Side-chain replacements in a minibinder against a DUF1330 domain-containing protein

The target is a DUF1330 domain-containing protein from Alphaproteobacteria.

Target sequence: MRRMMAEFVDPARDALAAFRELPDDRPIMMLNLIRYRPRAVYPAAHPLIGEEISGKDAYGRYRREAAAPFERAGGEQIWAGAPDLTVIGPRDENWDLAFIARYPTGAAFIAMLKDPDYQAAVVHRQAGVADSRLIRCGEPGR

Starting binder sequence: MSEEERIEKGFEVFKEAQREFAEKNGIKLPDEKTLKLIFLVRKDKFIEDLENGVDPDDILIYLAF

Predicted starting complex, target first:
Amino acid sequence: MRRMMAEFVDPARDALAAFRELPDDRPIMMLNLIRYRPRAVYPAAHPLIGEEISGKDAYGRYRREAAAPFERAGGEQIWAGAPDLTVIGPRDENWDLAFIARYPTGAAFIAMLKDPDYQAAVVHRQAGVADSRLIRCGEPGR
Amino acid sequence: MSEEERIEKGFEVFKEAQREFAEKNGIKLPDEKTLKLIFLVRKDKFIEDLENGVDPDDILIYLAF
């Protein structure tokens, strides 16, 4: 079955380029919405290929393994929620996790992506996430 | 150049980029076995970007995806 509506796991390169052009003199808040795969899908070269791991469990591995590079980047989860219902939006839009992570700057977030510990961890996110939103927010009133 | 040679050269570039990042940021670099796994999962994208002339430091950003 071919995807008709885009499902978003990884950022587009043009979105990352635009991200890097935004002001870098203040903290940013990264708003996350996550929907898990029923079963994780690992790449062929990864040791967990073919293992029966839920998407939620794979995302859990990502969170645990990404904790150190997240902290090194100065990241902080400032809010988290368990979505119950999309009140306004497409009727079939369901999310499993919502949270906001604060970083001291956009450059700090970019540095985390290059961190080899993060790169080792992020394969679990890709394996476990069916769809997501990652929205960079600044201070209200912009 | 053979596919094996392209992969090995790509891995050497990847290792140097990660070594430079780790040194600049005071981070302990993972062992070579771990770096190899990170690379092999994404080697086609890394090698394609490198052959297209993308700066290895920028490729590290894209490699996380």

All structures and binding effects described here come from computation, not measurement.

1. Relative to the starting design, the first parent, R42L is predicted to strongly disfavor complex formation. Arg42, in the binder's second helix, forms a hydrogen bond with target Gln126, whereas leucine keeps no stable contact. Backbone hydrogen bonds from binder Phe65 to target Gln126 and from binder Gln18 to target Lys114 also disappear. The position probably needs a long, polar side chain.

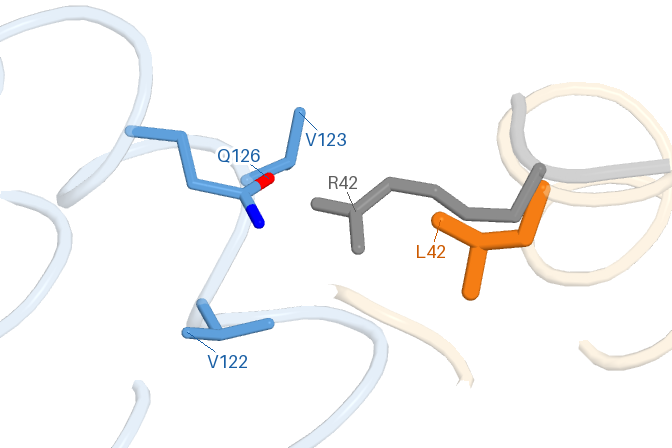
R42L beside target Val122, Val123 and Gln126, with the old side chain in gray, the new in orange and target residues in blue. Only one of the repeated predictions is pictured each time, with dashes for its possible hydrogen bonds; the description keeps to bonds found in a majority of the models.

2. P30R is predicted to be detrimental to binding. Pro30, in the binder loop after the first helix, rests against target Pro116. Arginine keeps that contact and adds a salt bridge to target Asp117, but binder Ile27 leaves target Arg72. Proline's rigidity may shape the loop in a way that an extra charge pair cannot make up for.

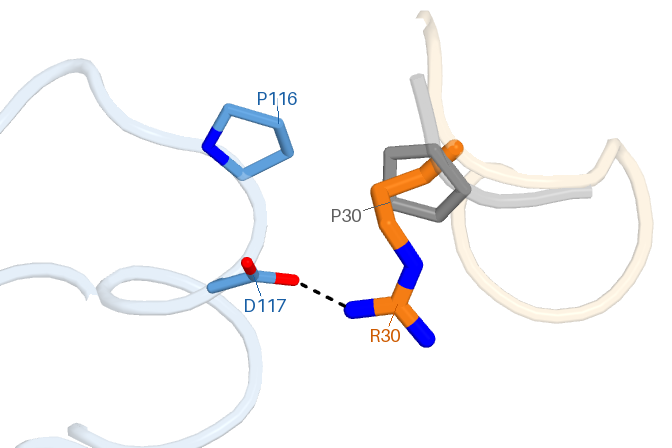
P30R with target Pro116 and Asp117.

3. The F65V mutant is expected to bind about as well as the parent. The binder's C-terminal Phe65 lies against target Asp10, Pro11, Leu16 and Leu113, and its backbone bonds to target Gln126. Valine retains only the Pro11 contact. The contacts do not explain why so large a loss is tolerated.

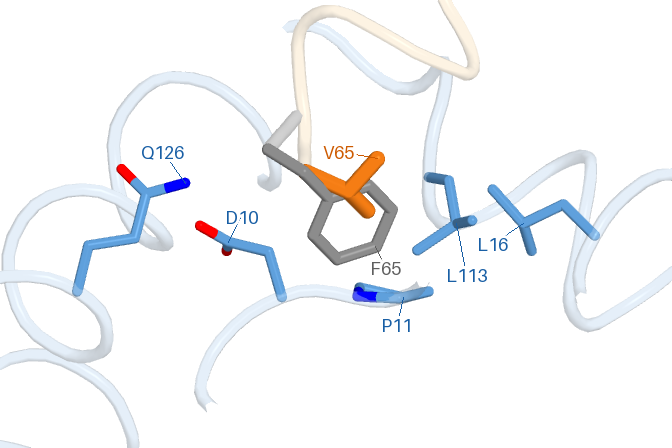
F65V with target Asp10, Pro11, Leu16, Leu113 and Gln126.

4. In the prediction, F21L greatly disfavors association with the target. From the binder's first helix, Phe21 covers target Ala111, Lys114, Asp115 and Pro116. Leucine reaches only Lys114, and binder Gln18 loses its hydrogen bond to that residue's backbone. Hydrophobicity alone appears insufficient here, and the breadth of the ring probably matters.

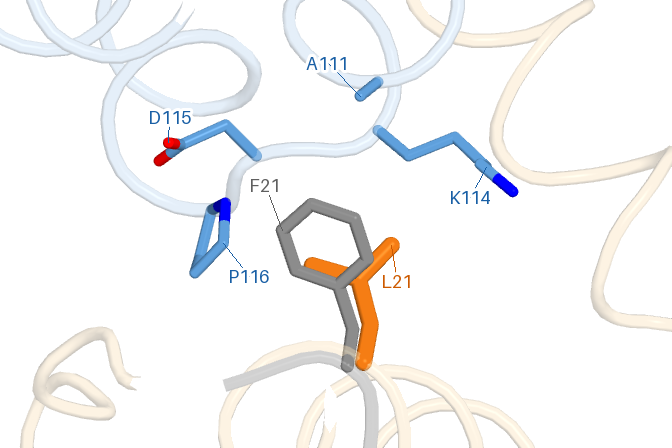
F21L with target Ala111, Lys114, Asp115 and Pro116.

5. Applied to the parent, R42M is computed to harm binding, though less severely than R42L. Methionine only grazes target Gln119 and cannot reproduce the hydrogen bond from binder Arg42 to target Gln126. It is long and flexible, so the result suggests that reach is not enough without arginine's polar end.

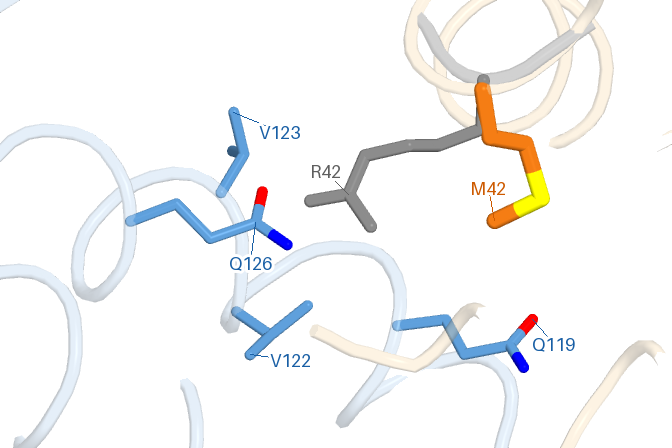
R42M with target Gln119, Val122, Val123 and Gln126.

6. The F21D mutant is a weaker predicted binder than the parent. Aspartate touches target Lys114 and forms a salt bridge with it, but gives up the ring's contacts with target Ala111, Asp115 and Pro116. Binder Ile27 also shifts from target Arg72 to Asp115. The charge pair may explain why aspartate costs less than leucine, although neither substitutes for phenylalanine.

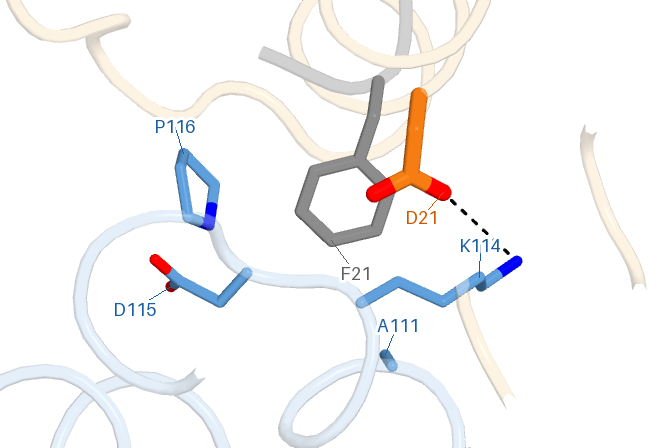
F21D with target Ala111, Lys114, Asp115 and Pro116.

7. Compared with the parent, I27F is modelled as strongly disfavoring the complex. Ile27, in the binder's first connecting loop, leans on target Arg72. Phenylalanine lies against target Asp115 instead, while binder Ile38 picks up target Pro116. The ring may be too bulky for the space that suits isoleucine. The Arg72 contact is also missing in P30R and F21D, which hints that it is useful.

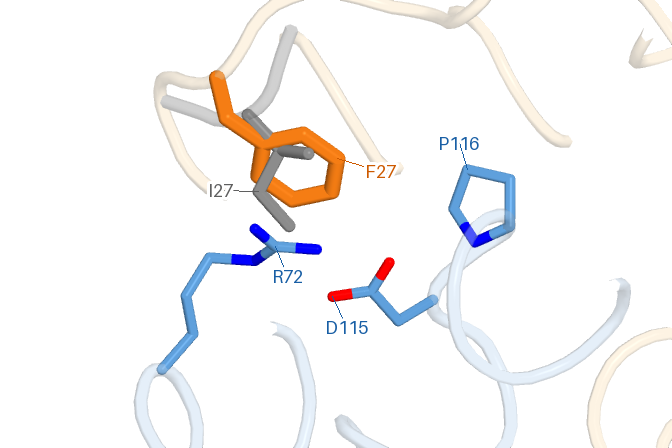
I27F with target Arg72, Asp115 and Pro116.

8. L40V is predicted to be neutral for binding. Leu40, in the binder's second helix, makes only glancing contact with target Ala45, and valine does the same. Shortening a side chain at the margin of the interface apparently removes little of value.

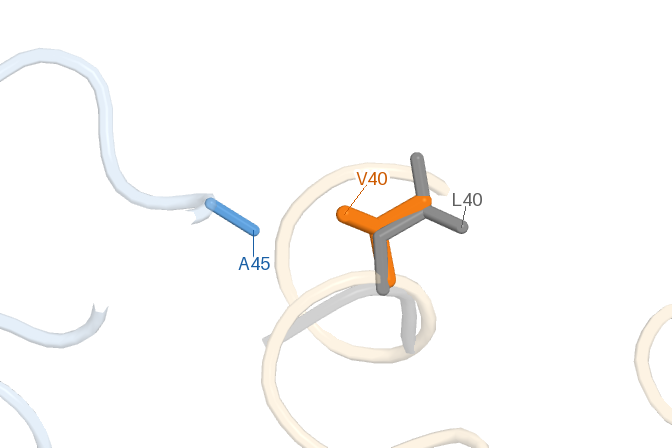
L40V with target Ala45.

9. The F65L mutant differs little from the parent in computed binding. Leucine preserves the contacts with target Asp10, Pro11 and Leu16 and the backbone bond to Gln126, but no longer reaches Leu113. Binder Val41 gains target Ala45 and binder Arg42 bonds to the backbone of target Gln119, while binder Gln18 loses its hydrogen bonds. As with valine, a smaller hydrophobic residue seems adequate in this parent.

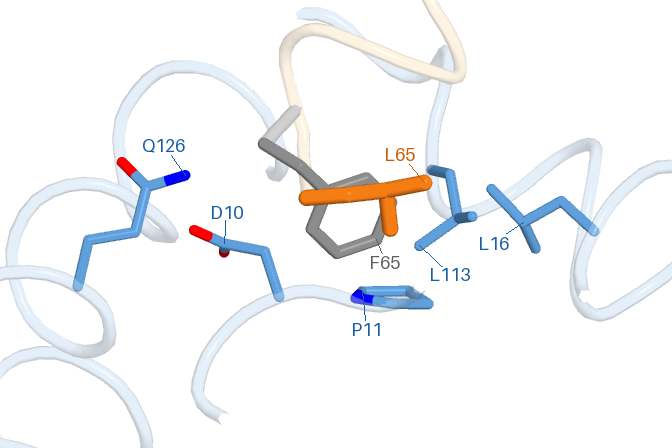
F65L with target Asp10, Pro11, Leu16, Leu113 and Gln126.

10. L40R seems to leave predicted complex formation unaffected. Where binder Leu40 scarcely meets target Ala45, arginine lies against it and donates a hydrogen bond to its backbone. Binder Ile61 also gains contact with target Arg20. A hydrogen bond at the rim may be worth little because water can satisfy the same groups.

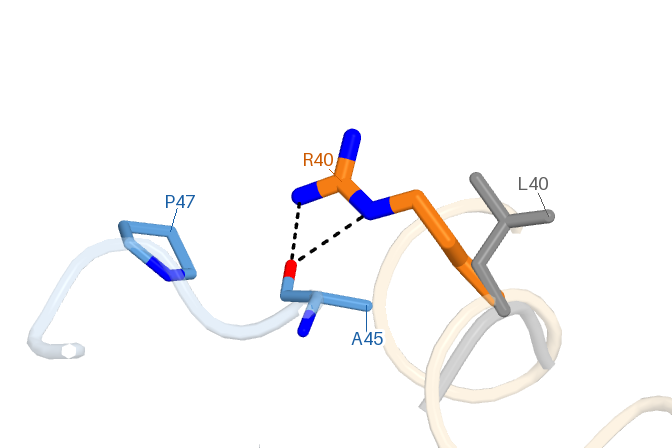
L40R with target Ala45 and Pro47.

11. L60Y is expected to be highly detrimental to binding. Leu60, in the binder's third helix, presses against target Lys114 and bonds through its backbone to target Gln119. Tyrosine keeps the backbone bond but loses the side-chain contact. Binder Gln18 loses its bond to target Lys114, and binder Val41 parts from target His46. The larger ring probably fits poorly and unsettles the surrounding helices.

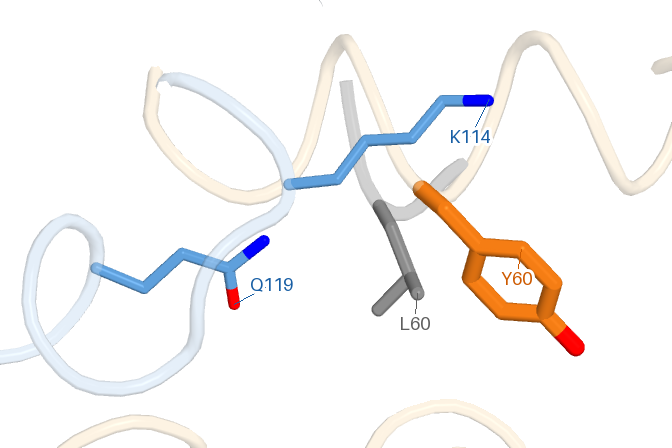
L60Y with target Lys114 and Gln119.

12. The L40A mutant is predicted to bind much as the parent does. Alanine, like leucine, only brushes target Ala45, and binder Arg42 gains a hydrogen bond to the backbone of target Gln119. With valine and arginine also tolerated, binder position 40 appears indifferent to both size and charge.

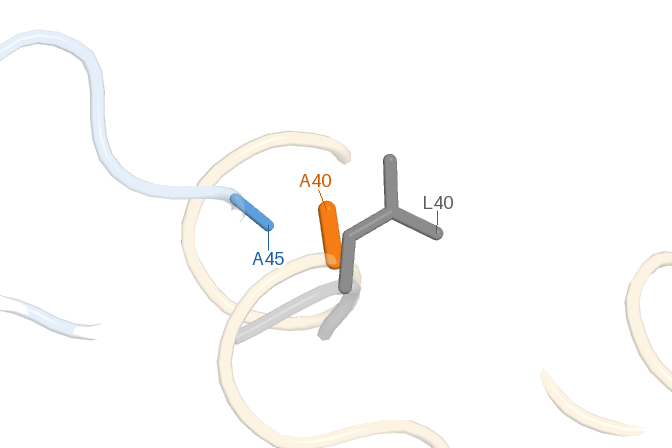
L40A with target Ala45.

13. Relative to the parent, D49E is predicted to favor complex formation. Asp49, in the binder's second helix, forms a salt bridge with target Arg13, and glutamate preserves it. The backbone of binder Leu63 gains a hydrogen bond to target Gln126, while binder Gln18 loses its bonds to target Lys114 and Gln119. The extra methylene may let the charges pair with less strain, and glutamate generally suits a helix better than aspartate. This mutant becomes the parent.

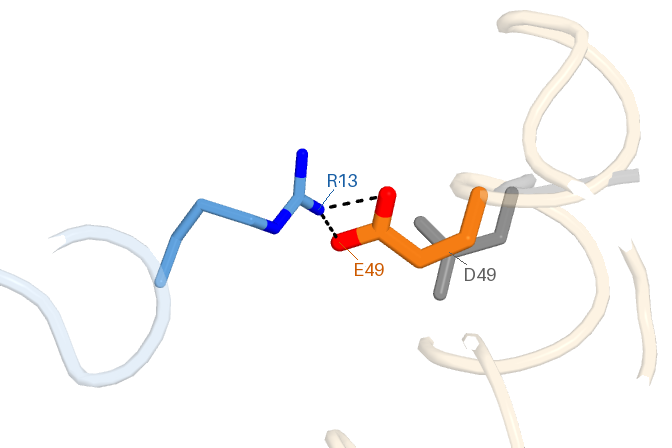
D49E with target Arg13.

14. Applied to the new parent, Y62A is computed to be highly beneficial for binding. Tyr62, in the binder's third helix, lies against target Arg13 and Leu16, whereas alanine hardly touches Leu16. Binder Leu60 moves from target Lys114 to Gln119, the backbone of binder Phe65 bonds to target Arg125, and binder Gln18 regains its bond to target Lys114. Removing the ring may allow the binder's C-terminal end to settle more favorably. Y62A is carried forward together with D49E.

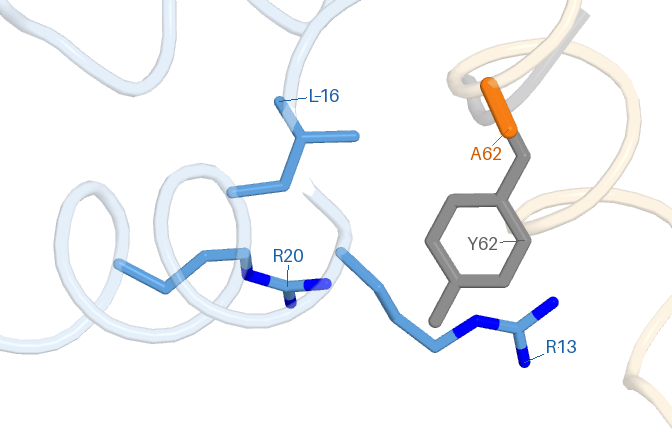
Y62A with target Arg13, Leu16 and Arg20.

15. The I38L mutant is expected to bind more weakly than this parent. Ile38, in the binder's second helix, contacts target Gln119 and Ala120, but leucine holds only Ala120. Binder Leu29 also leaves target Pro116, and the bond from binder Gln18 to target Lys114 is lost. Because the two side chains are isomers, the difference probably lies in shape, with branching near the backbone fitting better.

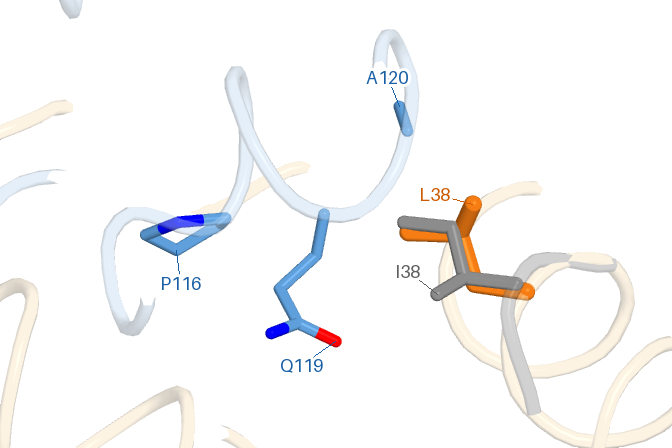
I38L with target Pro116, Gln119 and Ala120.

16. F65G is modelled as greatly disfavoring association. In the current parent, binder Phe65 sits among target Pro11, Leu16, Phe109, Leu113 and Leu134, with its backbone bonded to Arg125. Glycine loses that bond and only skims target Asp10 and Pro11, presumably leaving the hydrophobic pocket empty. Valine and leucine still offered nonpolar surface, although they were tested in a parent whose Phe65 sat differently.

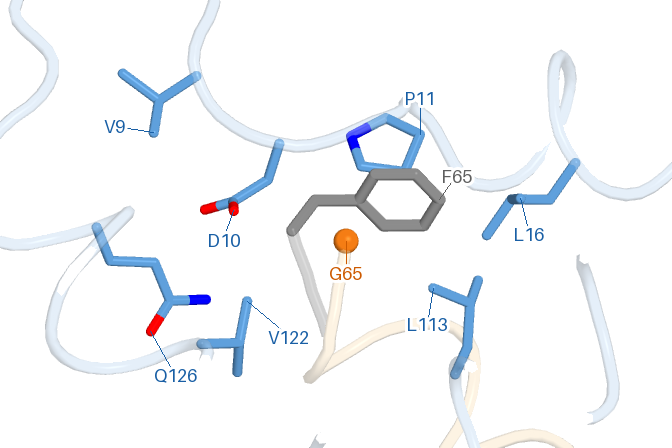
F65G with target Asp10, Pro11, Leu16, Leu113 and Gln126.

17. A62F is predicted to be detrimental to binding. Phenylalanine restores the contacts with target Arg13 and Leu16 that tyrosine made and alanine largely lacks. Binder Leu60 returns to target Lys114 and binder Arg42 to target Gln126, while binder Leu29 and Val41 lose target Pro116 and Ala45, respectively. Both aromatic residues fare worse than alanine, which points to ring bulk as the likely difficulty, more than the tyrosine hydroxyl.

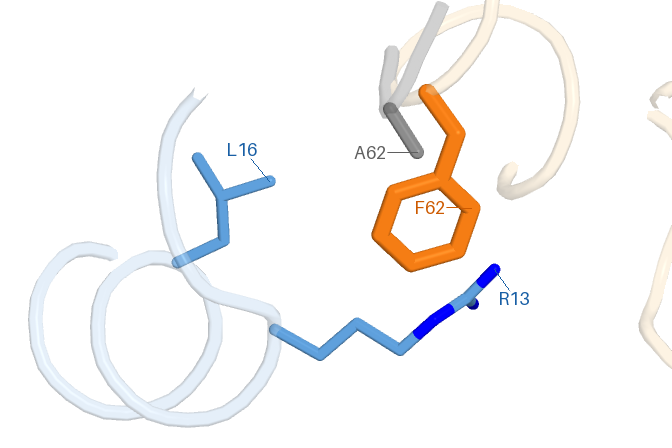
A62F with target Arg13 and Leu16.

18. The F65Y mutant is a much weaker predicted binder than the parent. Tyrosine keeps the contacts with target Pro11, Phe109, Leu113 and Leu134, but exchanges Leu16 for Asp10, and its backbone bond moves from target Arg125 to Gln126. The added hydroxyl is probably costly to accommodate in a pocket lined with nonpolar side chains.

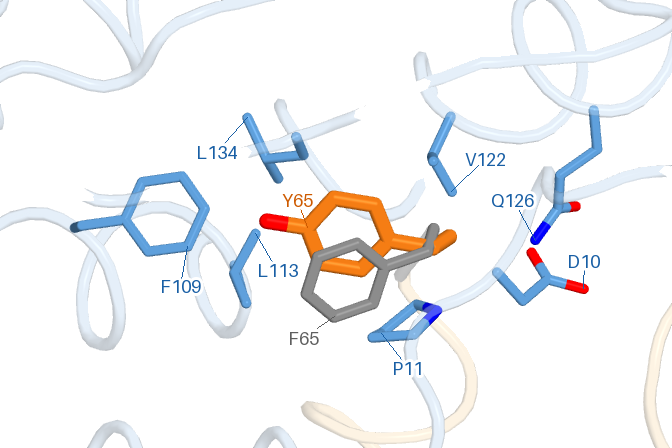
F65Y with target Asp10, Pro11, Phe109, Leu113, Gln126 and Leu134.

The best design overall is D49E/Y62A, which is predicted to bind far better than the starting design and has a confidently modelled interface.

Final binder sequence: MSEEERIEKGFEVFKEAQREFAEKNGIKLPDEKTLKLIFLVRKDKFIEELENGVDPDDILIALAF

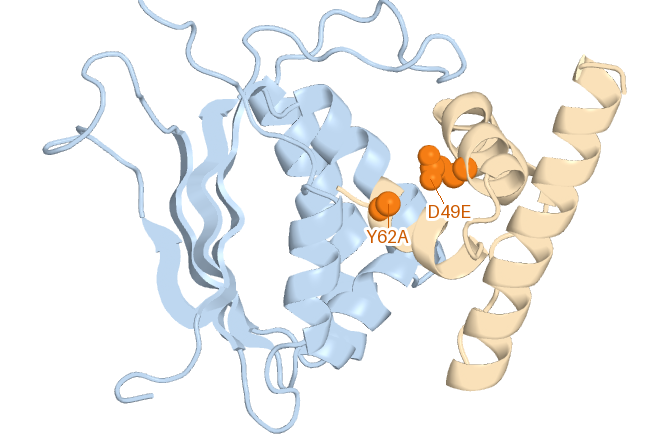
The whole final complex, with the target in pale blue, the binder in pale orange and the side chains that differ from the start as orange spheres.

The predictions favor a binder that fits closely along the target stretch from Ala111 to Ala120. This calls for a broad aromatic ring at binder position 21, isoleucine at 38 and leucine in preference to tyrosine at 60. In the adjoining binder loop, they favor Ile27 against target Arg72 and Pro30 against target Pro116. Binder position 65 needs a nonpolar side chain for the pocket around target Leu16, Phe109 and Leu113. Phenylalanine serves in the final design, while valine and leucine were tolerated in the starting one.

Among polar residues, the predictions favor arginine at binder position 42, within hydrogen-bonding reach of target Gln119 or Gln126, and glutamate at 49, opposite target Arg13. Binder position 62 does best with a small residue such as alanine, and position 40 accepts varied side chains. The replacements to avoid are aromatic rings at binder positions 27, 60 and 62, leucine or aspartate at 21, arginine at 30, leucine at 38, nonpolar residues at 42, and glycine or tyrosine at 65. Added contacts alone do not ensure better predicted binding, since the largest gain comes from removing a ring that touches the target.